# Redesigning a nanobody against a phage DNA binding protein

The starting design was a 122-residue nanobody, modelled against a DNA binding protein from an unclassified Caudoviricetes phage. Every structure and outcome here was computed, and none was checked at the bench.

Target sequence (possibly one domain of the protein): MAQKHTPTKAGNNLNQMRIMAGHTQQSLADAAGVSQKTISAIETGRIPFPTIQTAFSLAQALDCEPDDFMEFTFKKKPKTSTKLSSLKKKLSK

Starting nanobody: QVQLVESGGGSVQAGGSLRLSCAASGSTSGIMGYGWYRQAPGKQRELVAAINSAGETIYADFVKGRFTISRDNAKNTVYLQMNSLKPEDTAVYYCKAVKAPSENSTYLVKYWGQGTQVTVSS

Predicted starting complex, target first:
């Protein structure tokens, strides 16, 4: 029997965003191409941080950003302007 | 296409209660879930509560047990019971429905109602 874990901020965010999108764990798993057990493990804190690939798959299925599932503390800034700026600098030089 | 019509808004004194309803019509098969959002003047629209196809619910932190979302699938209707209302709850309340167009889509279709005004006076 797996050890009980405390949900992380990422797991709580995933739970909230999944329910906001109308998904069950199984229907989100199907849409994101991951197992239902993986979603359950993230939401309960058994997996405290999803892999980068899992985070992108979930973000695409939920129409949100992968950062919403990472345990980061960010100051509130316009996401679009910040990310676009960084990309333009990398691509132009 | 889904149309959403909210009702039940109005004016109430602080401490009072209101019950919002949102009736979905049109192509309602495939609706996965509903949400209630609110927007006060000059503020961003924010989640109040949501409910998925299995009846799992979430609430914004500011709700603190005062509101209850529920759905009646036979009537394609979602409700928000609002108790212990505060002046801070004054806003236009919007119903949202989320529909999966098919199993082969990673995108969701979102439908919004026109909103119903809730005004809470001290």
């Amino acid at each position: 029997m797996a050890q009980k874990h405390t949900p992380t901020k990422a797991g709580n965010n995933l739970n909230q965003m999944r329910i906001m999108a109308g998904h069950t764990q199984q229907s989100l798993a199907d849409a994101a191409g991951v197992s239902q057990k993986t979603i359950s493990a993230i939401e309960t804190g058994r997996i405290p941080f999803p892999t980068i690939q899992t985070a992108f798959s979930l973000a695409q299925a939920l129409d949100c950003e992968p950062d919403d599932f990472m345990e980061f503390t960010f100051k509130k800034k316009p996401k679009t302007s910040t990310k676009l700026s960084s990309l333009k600098k990398k691509l132009s030089k | 296409q889904v149309q959403l019509v909210e009702s039940g808004g109005g004016s109430v004194q602080a401490g009072g209660s209101l019950r919002l309803s949102c009736a979905a019509s049109g192509s309602t098969s495939g609706i996965m879930g509903y949400g209630w959002y609110r927007q006060a003047p000059g503020k961003q629209r924010e989640l109040v509560a949501a409910i998925n196809s299995a009846g799992e619910t979430i609430y914004a932190d500011f709700v603190k047990g005062r509101f209850t979302i529920s759905r009646d699938n036979a009537k394609n209707t979602v409700y928000l019971q609002m108790n212990s209302l505060k002046p801070e709850d004054t806003a236009v309340y919007y119903c949202k429905a989320v529909k999966a167009p098919s199993e082969n889509s990673t995108y969701l279709v979102k439908y919004w109602g026109q909103g119903t005004q809730v005004t809470v006076s001290s």

Numbering is sequential along each chain and follows no antibody scheme. The nanobody sat over the end of a target helix (Q16 to A21) and the following loop (G22 to T24). In CDR2, A50 and I58 covered the helix, E56 formed a salt bridge with target R18, and N52 hydrogen bonded to the backbone of target H23.

Framework L47 lay against target M20, and M32 of CDR1 against the loop. In CDR3, V98 and L108 rested on target A21, while K110 paired with target D63. Each candidate was built from and compared with the working design, the best one up to that point.

## 1. S53I and I58D

Both mutations were in CDR2, where S53 grazed target G22 and T24, and I58 packed against target Q16, I19 and M20. The calculation strongly disfavored the pair and gave no reliable pose. A charged aspartate beside nonpolar side chains may have been costly, but S53I could also have been responsible.

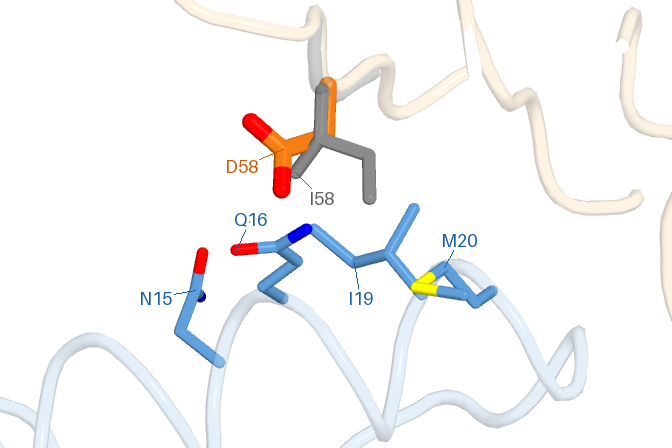
I58D overlaid on the earlier pose near target Q16, I19 and M20, with the old side chain gray, the new one orange and target residues blue, as in all close-ups. Only one of the repeated predictions is pictured each time, with dashes for its possible hydrogen bonds; the text follows the consensus of the predictions, so the two can differ.

## 2. T57I

T57 in CDR2 only brushed target I19. Predicted binding was essentially unchanged, so the starting design stayed. Isoleucine made the same glancing contact, while binder N52 lost its packing on I19. The position seemed too peripheral for extra hydrophobic surface to help.

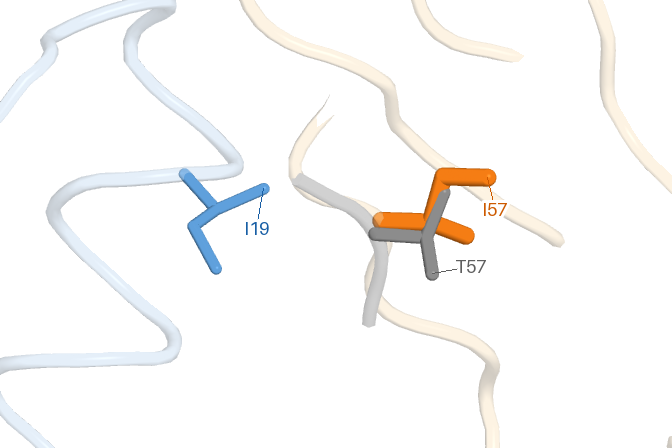
T57I beside target I19.

## 3. A50Q

A50 in CDR2 held its methyl group against target M20. Glutamine was predicted to impair binding severely, and the complex could not be modelled with confidence. There was probably no room for a long polar side chain so close to the helix.

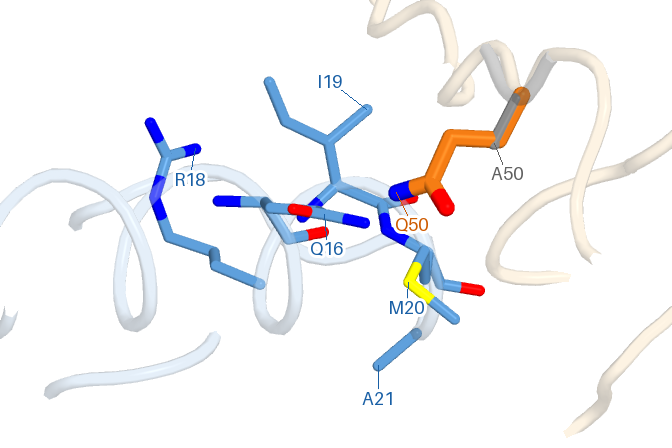
A50Q overlaid on the earlier pose, near target I19, M20 and A21.

## 4. T57I and E103P

T57, at the fringe of target I19, was mutated along with E103, a CDR3 residue with no consistent target contact. The calculation favored this candidate, and it became the working design.

I57 still only skimmed I19, P103 made no lasting contact, and binder N52 again lost its packing on I19. Since T57I alone was neutral, the gain pointed to E103P, at least alongside I57. The contacts did not explain it, though proline may have stiffened CDR3.

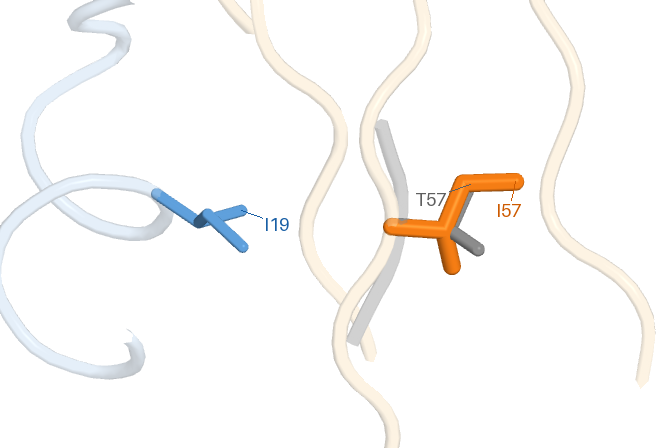
T57I beside target I19, with the earlier binder overlaid on the candidate's pose.

## 5. G33R and I57V

G33 in CDR1 lightly touched target G22, as I57 did target I19. This pair was heavily disfavored by the calculation, with no dependable pose. Valine was a modest change at a peripheral site, so crowding by arginine was the likelier cause, although neither mutation was tested alone.

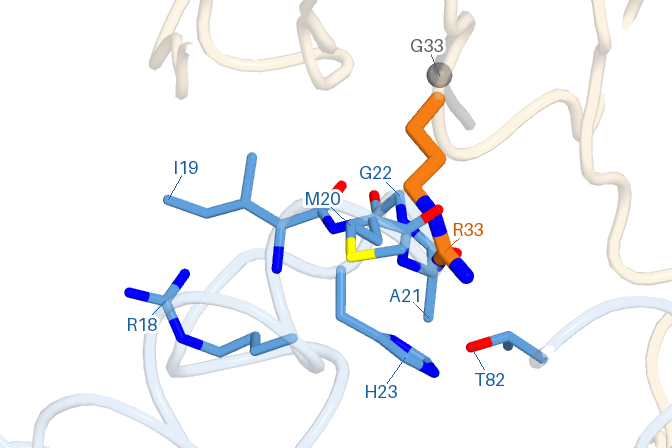
G33R overlaid on the earlier pose, near target R18 through H23.

## 6. V98W and K110W

Two CDR3 residues became tryptophan: V98, which rested on target A21, and K110, which by now had no stable partner. The mutations were predicted to impair binding badly, and no convincing complex emerged. Either large ring may have kept the nanobody from seating against the helix.

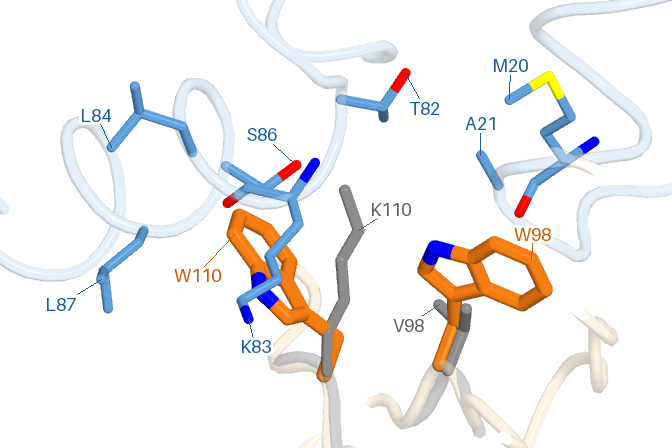
V98W and K110W overlaid on the earlier pose, near target M20, A21 and residues between T82 and L87.

## 7. I57M

I57 had only its marginal contact with target I19. The calculation was indifferent to methionine, and isoleucine was kept. M57 grazed the same residue, again suggesting that this side chain contributed little.

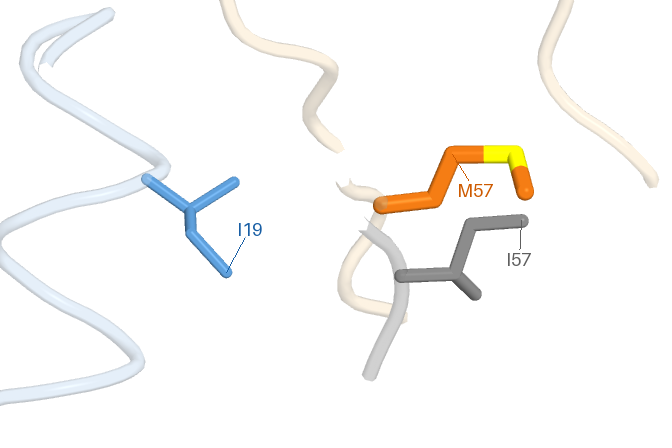
I57M beside target I19.

## 8. I58T

In the working design, I58 packed against target Q16 and I19. Threonine was predicted to improve binding and was carried forward.

T58 kept both contacts and added a hydrogen bond to Q16. That target residue also gained packing from binder L47 and a hydrogen bond from the backbone of binder Y59. Elsewhere, binder K110 bonded to the backbone of target L91. Threonine is branched like isoleucine but smaller and carries a hydroxyl, which plausibly suited a spot between a polar glutamine and a nonpolar isoleucine.

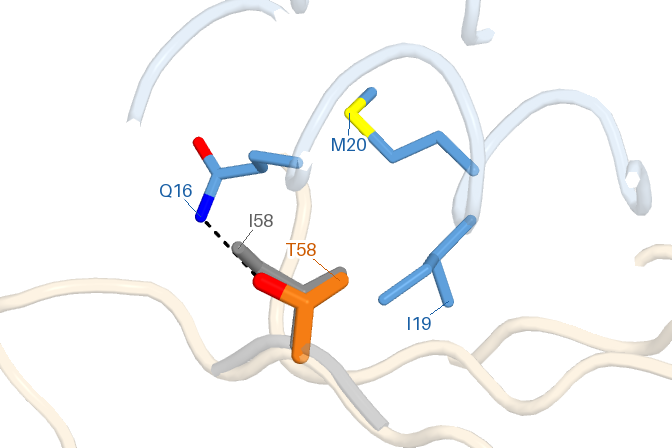
I58T near target Q16, I19 and M20, with the earlier binder overlaid on the candidate's pose.

## 9. T58Y and K110H

T58 hydrogen bonded to target Q16 and packed on Q16 and I19. K110 reached the target's C-terminal tail, bonding to the backbone of L91 and K93 and lying against K93. The calculation strongly disfavored replacing them, and the pose became uncertain. Tyrosine may have been too bulky, or histidine may have lacked lysine's reach and charge.

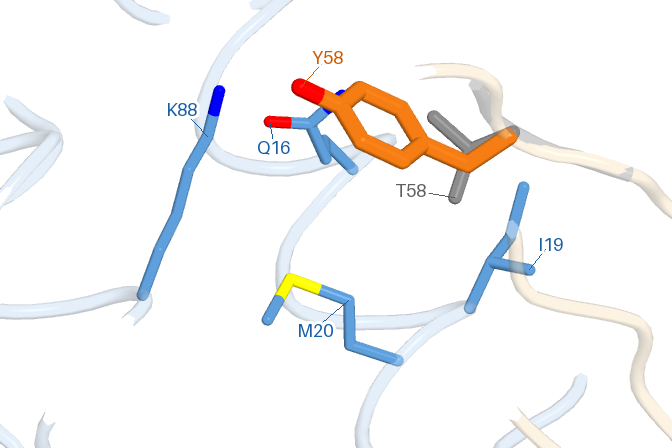
T58Y overlaid on the earlier pose, near target Q16, I19 and M20.

## 10. E56L

E56 in CDR2 formed the salt bridge with target R18 and lay against target I19. Leucine was predicted to impair binding sharply, leaving no trustworthy pose. It could offer packing but no partner for the arginine, so the lost charge pair was the likely cause.

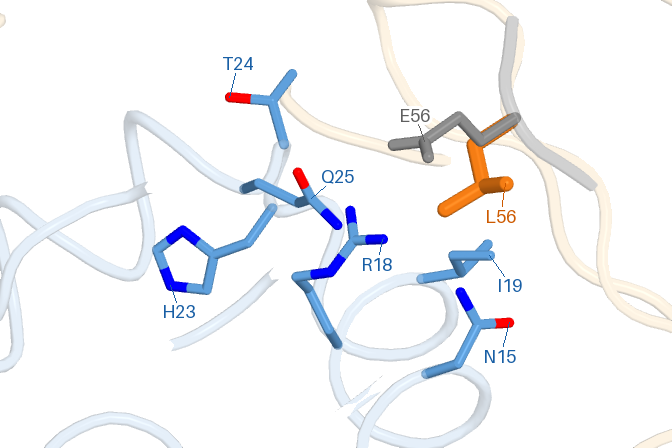
E56L overlaid on the earlier pose, near target R18 and I19.

## 11. S53R and T58L

S53 sat at the edge of target G22 and T24, while T58 held its hydrogen bond to target Q16 and its packing on Q16 and I19. This candidate was disfavored by a wide margin.

R53 packed on target T24, and L58 on target Q16, I19 and M20. However, Q16 lost its hydrogen bonds to binder residues 58 and 59 and its contact with binder L47. Added packing apparently did not replace that network, though R53 may have carried its own penalty.

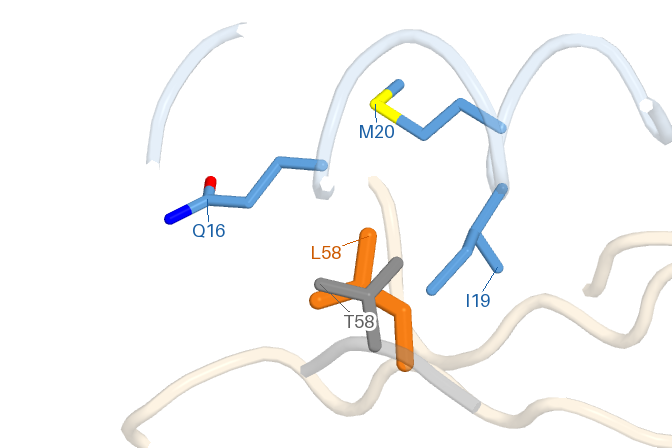
T58L beside target Q16, I19 and M20.

## 12. G33N and L108F

G33 in CDR1 and L108 in CDR3 made only faint contact with target G22 and A21, respectively. Together, the mutations were predicted to impair binding greatly.

N33 hydrogen bonded to the backbone of target I19 and M20 and packed on G22, while F108 lay against target A21 and H23. Meanwhile, binder A50, N52 and V98 lost their packing on target I19, G22 and A21, respectively. The larger side chains seemed to make their contacts at their neighbors' expense.

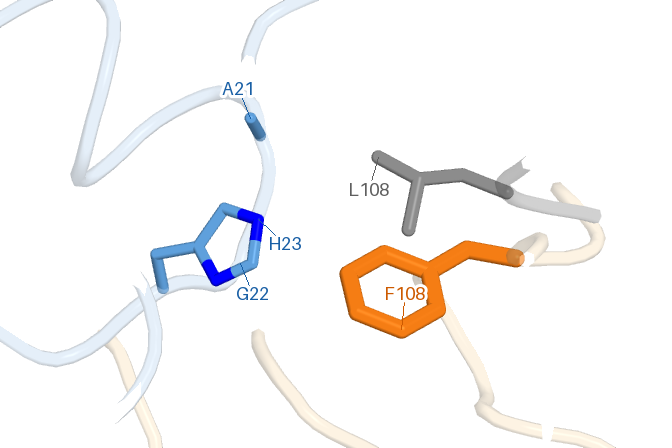
L108F beside target A21, G22 and H23.

## 13. I51L and T58S

I51 in CDR2 just reached target I19, and T58 engaged target Q16 and I19. The calculation disfavored this pair, though not drastically.

L51 remained marginal. S58 kept the packing, but its hydrogen bond went to target N15 instead of Q16. Binder K110 left the target's tail for D63. Threonine's methyl may have helped aim the hydroxyl, but an effect of I51L could not be excluded.

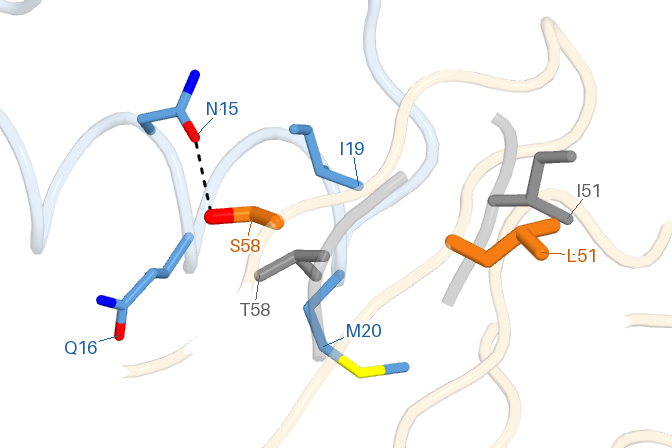
T58S and I51L near target N15, Q16, I19 and M20.

## 14. I51L and K110L

The same mutation at I51, on the margin of target I19, was paired with one at K110, which held target L91 and K93. The prediction was for severely impaired binding.

The pose shifted, leaving L51 without a consistent contact and L110 grazing target G22. Binder A50 lost its packing on target I19, as did binder W112 on target S92. Leucine's side chain could neither hydrogen bond to the tail nor pair with target D63, which may have mattered, although I51L again complicated the reading.

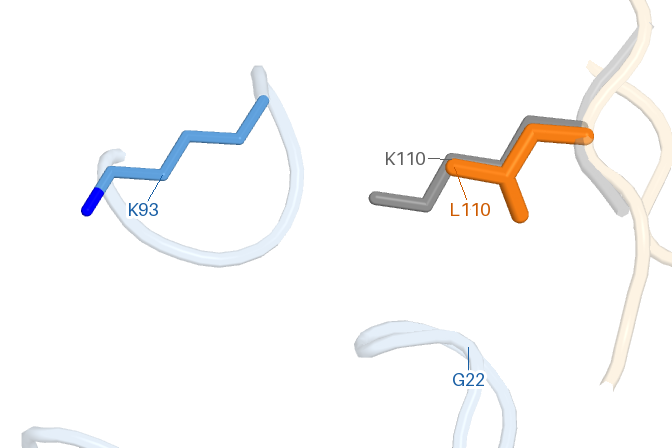
K110L with target G22 and K93, the earlier binder overlaid on the candidate's pose.

## 15. A50G and V98T

A50 was pressed against target I19 and M20, and V98 against target A21. The calculation favored this combination, which became the working design.

G50 only brushed the helix, while binder T58 gained packing on target M20. T98 stayed on A21 and added a hydrogen bond to its backbone. Binder K110 traded the tail for the salt bridge with target D63.

Glycine may have let the helix settle closer, and threonine offered a hydroxyl in a valine-like shape, useful where a helix end exposes backbone carbonyls. Neither mutation was tested separately, so the credit belonged to the pair.

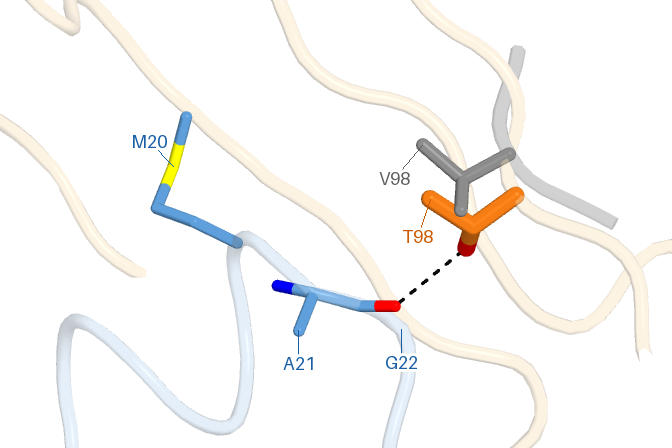
V98T beside target M20, A21 and G22.

## 16. N52L and T58Y

N52 in CDR2 lay on target G22 and H23 and hydrogen bonded to the H23 backbone. T58 bonded to target Q16 and packed on Q16, I19 and M20. The candidate was strongly disfavored by the calculation, which found no credible pose. Leucine could not make asparagine's hydrogen bond and tyrosine may have crowded the helix, so either could have been enough.

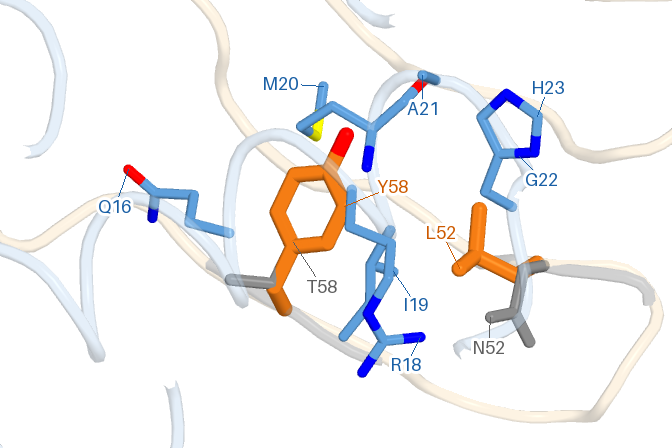
N52L and T58Y overlaid on the earlier pose, near target Q16, I19, M20, G22 and H23.

## 17. E56M

E56 still paired with target R18 and packed on target I19. Methionine was predicted to impair binding markedly, and no pose could be assigned with confidence. As with leucine, an uncharged side chain left R18 without its partner, reinforcing the case for the salt bridge.

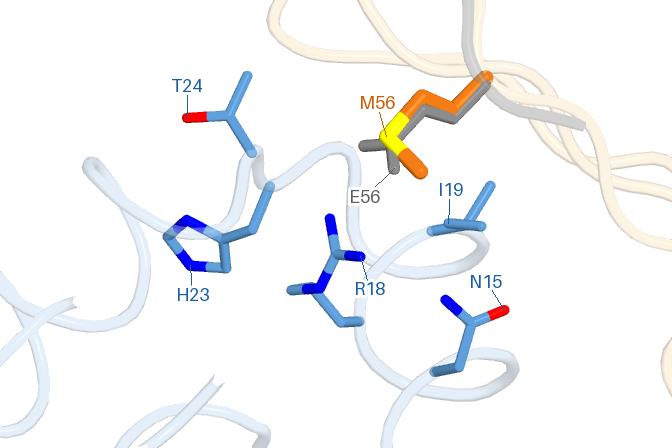
E56M overlaid on the earlier pose, near target R18 and I19.

## The final design and what the target wants

Candidate 15 was the best overall, carrying A50G, T57I, I58T, V98T and E103P. The calculation strongly favored it over the start, with moderate confidence in the modelled interface.

Final nanobody: QVQLVESGGGSVQAGGSLRLSCAASGSTSGIMGYGWYRQAPGKQRELVAGINSAGEITYADFVKGRFTISRDNAKNTVYLQMNSLKPEDTAVYYCKATKAPSPNSTYLVKYWGQGTQVTVSS

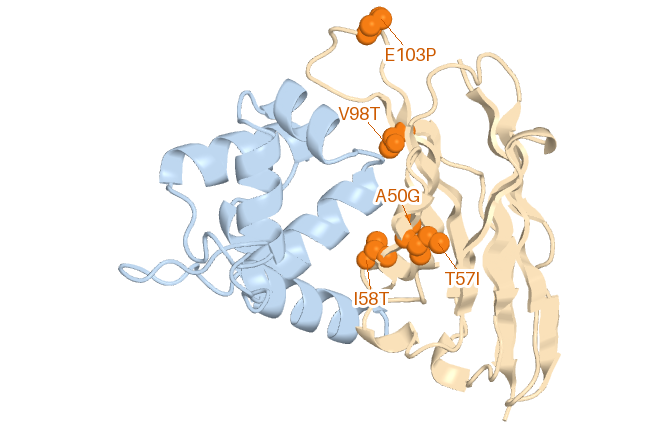
The final complex, with the target pale blue, the binder pale orange and side chains that differ from the start as orange spheres.

The predictions favored a close fit around target Q16 to H23, secured by compact polar side chains. The clearest preferences on the binder were glutamate at 56, facing target R18, and threonine at 58, bonding to target Q16 while packing on I19 and M20. Threonine at 98, bonded to the backbone of target A21, was favored together with glycine at 50.

In the final model, binder Y37 and L47 covered target M20, and K96 bonded to its backbone. Binder N52 held the backbone of target H23, M32 and L108 lay against that loop, and K110 paired with target D63. N52 and K110 looked worth keeping, although they were only replaced in double mutants. Position 57 tolerated several side chains, and proline at 103 appeared to help without a steady contact.

The predictions argued against removing the charge at binder position 56 or placing a long side chain at 50. On the less certain evidence of paired mutations, they also disfavored bulk at 33, 53, 58, 98 and 108, even where it created new contacts.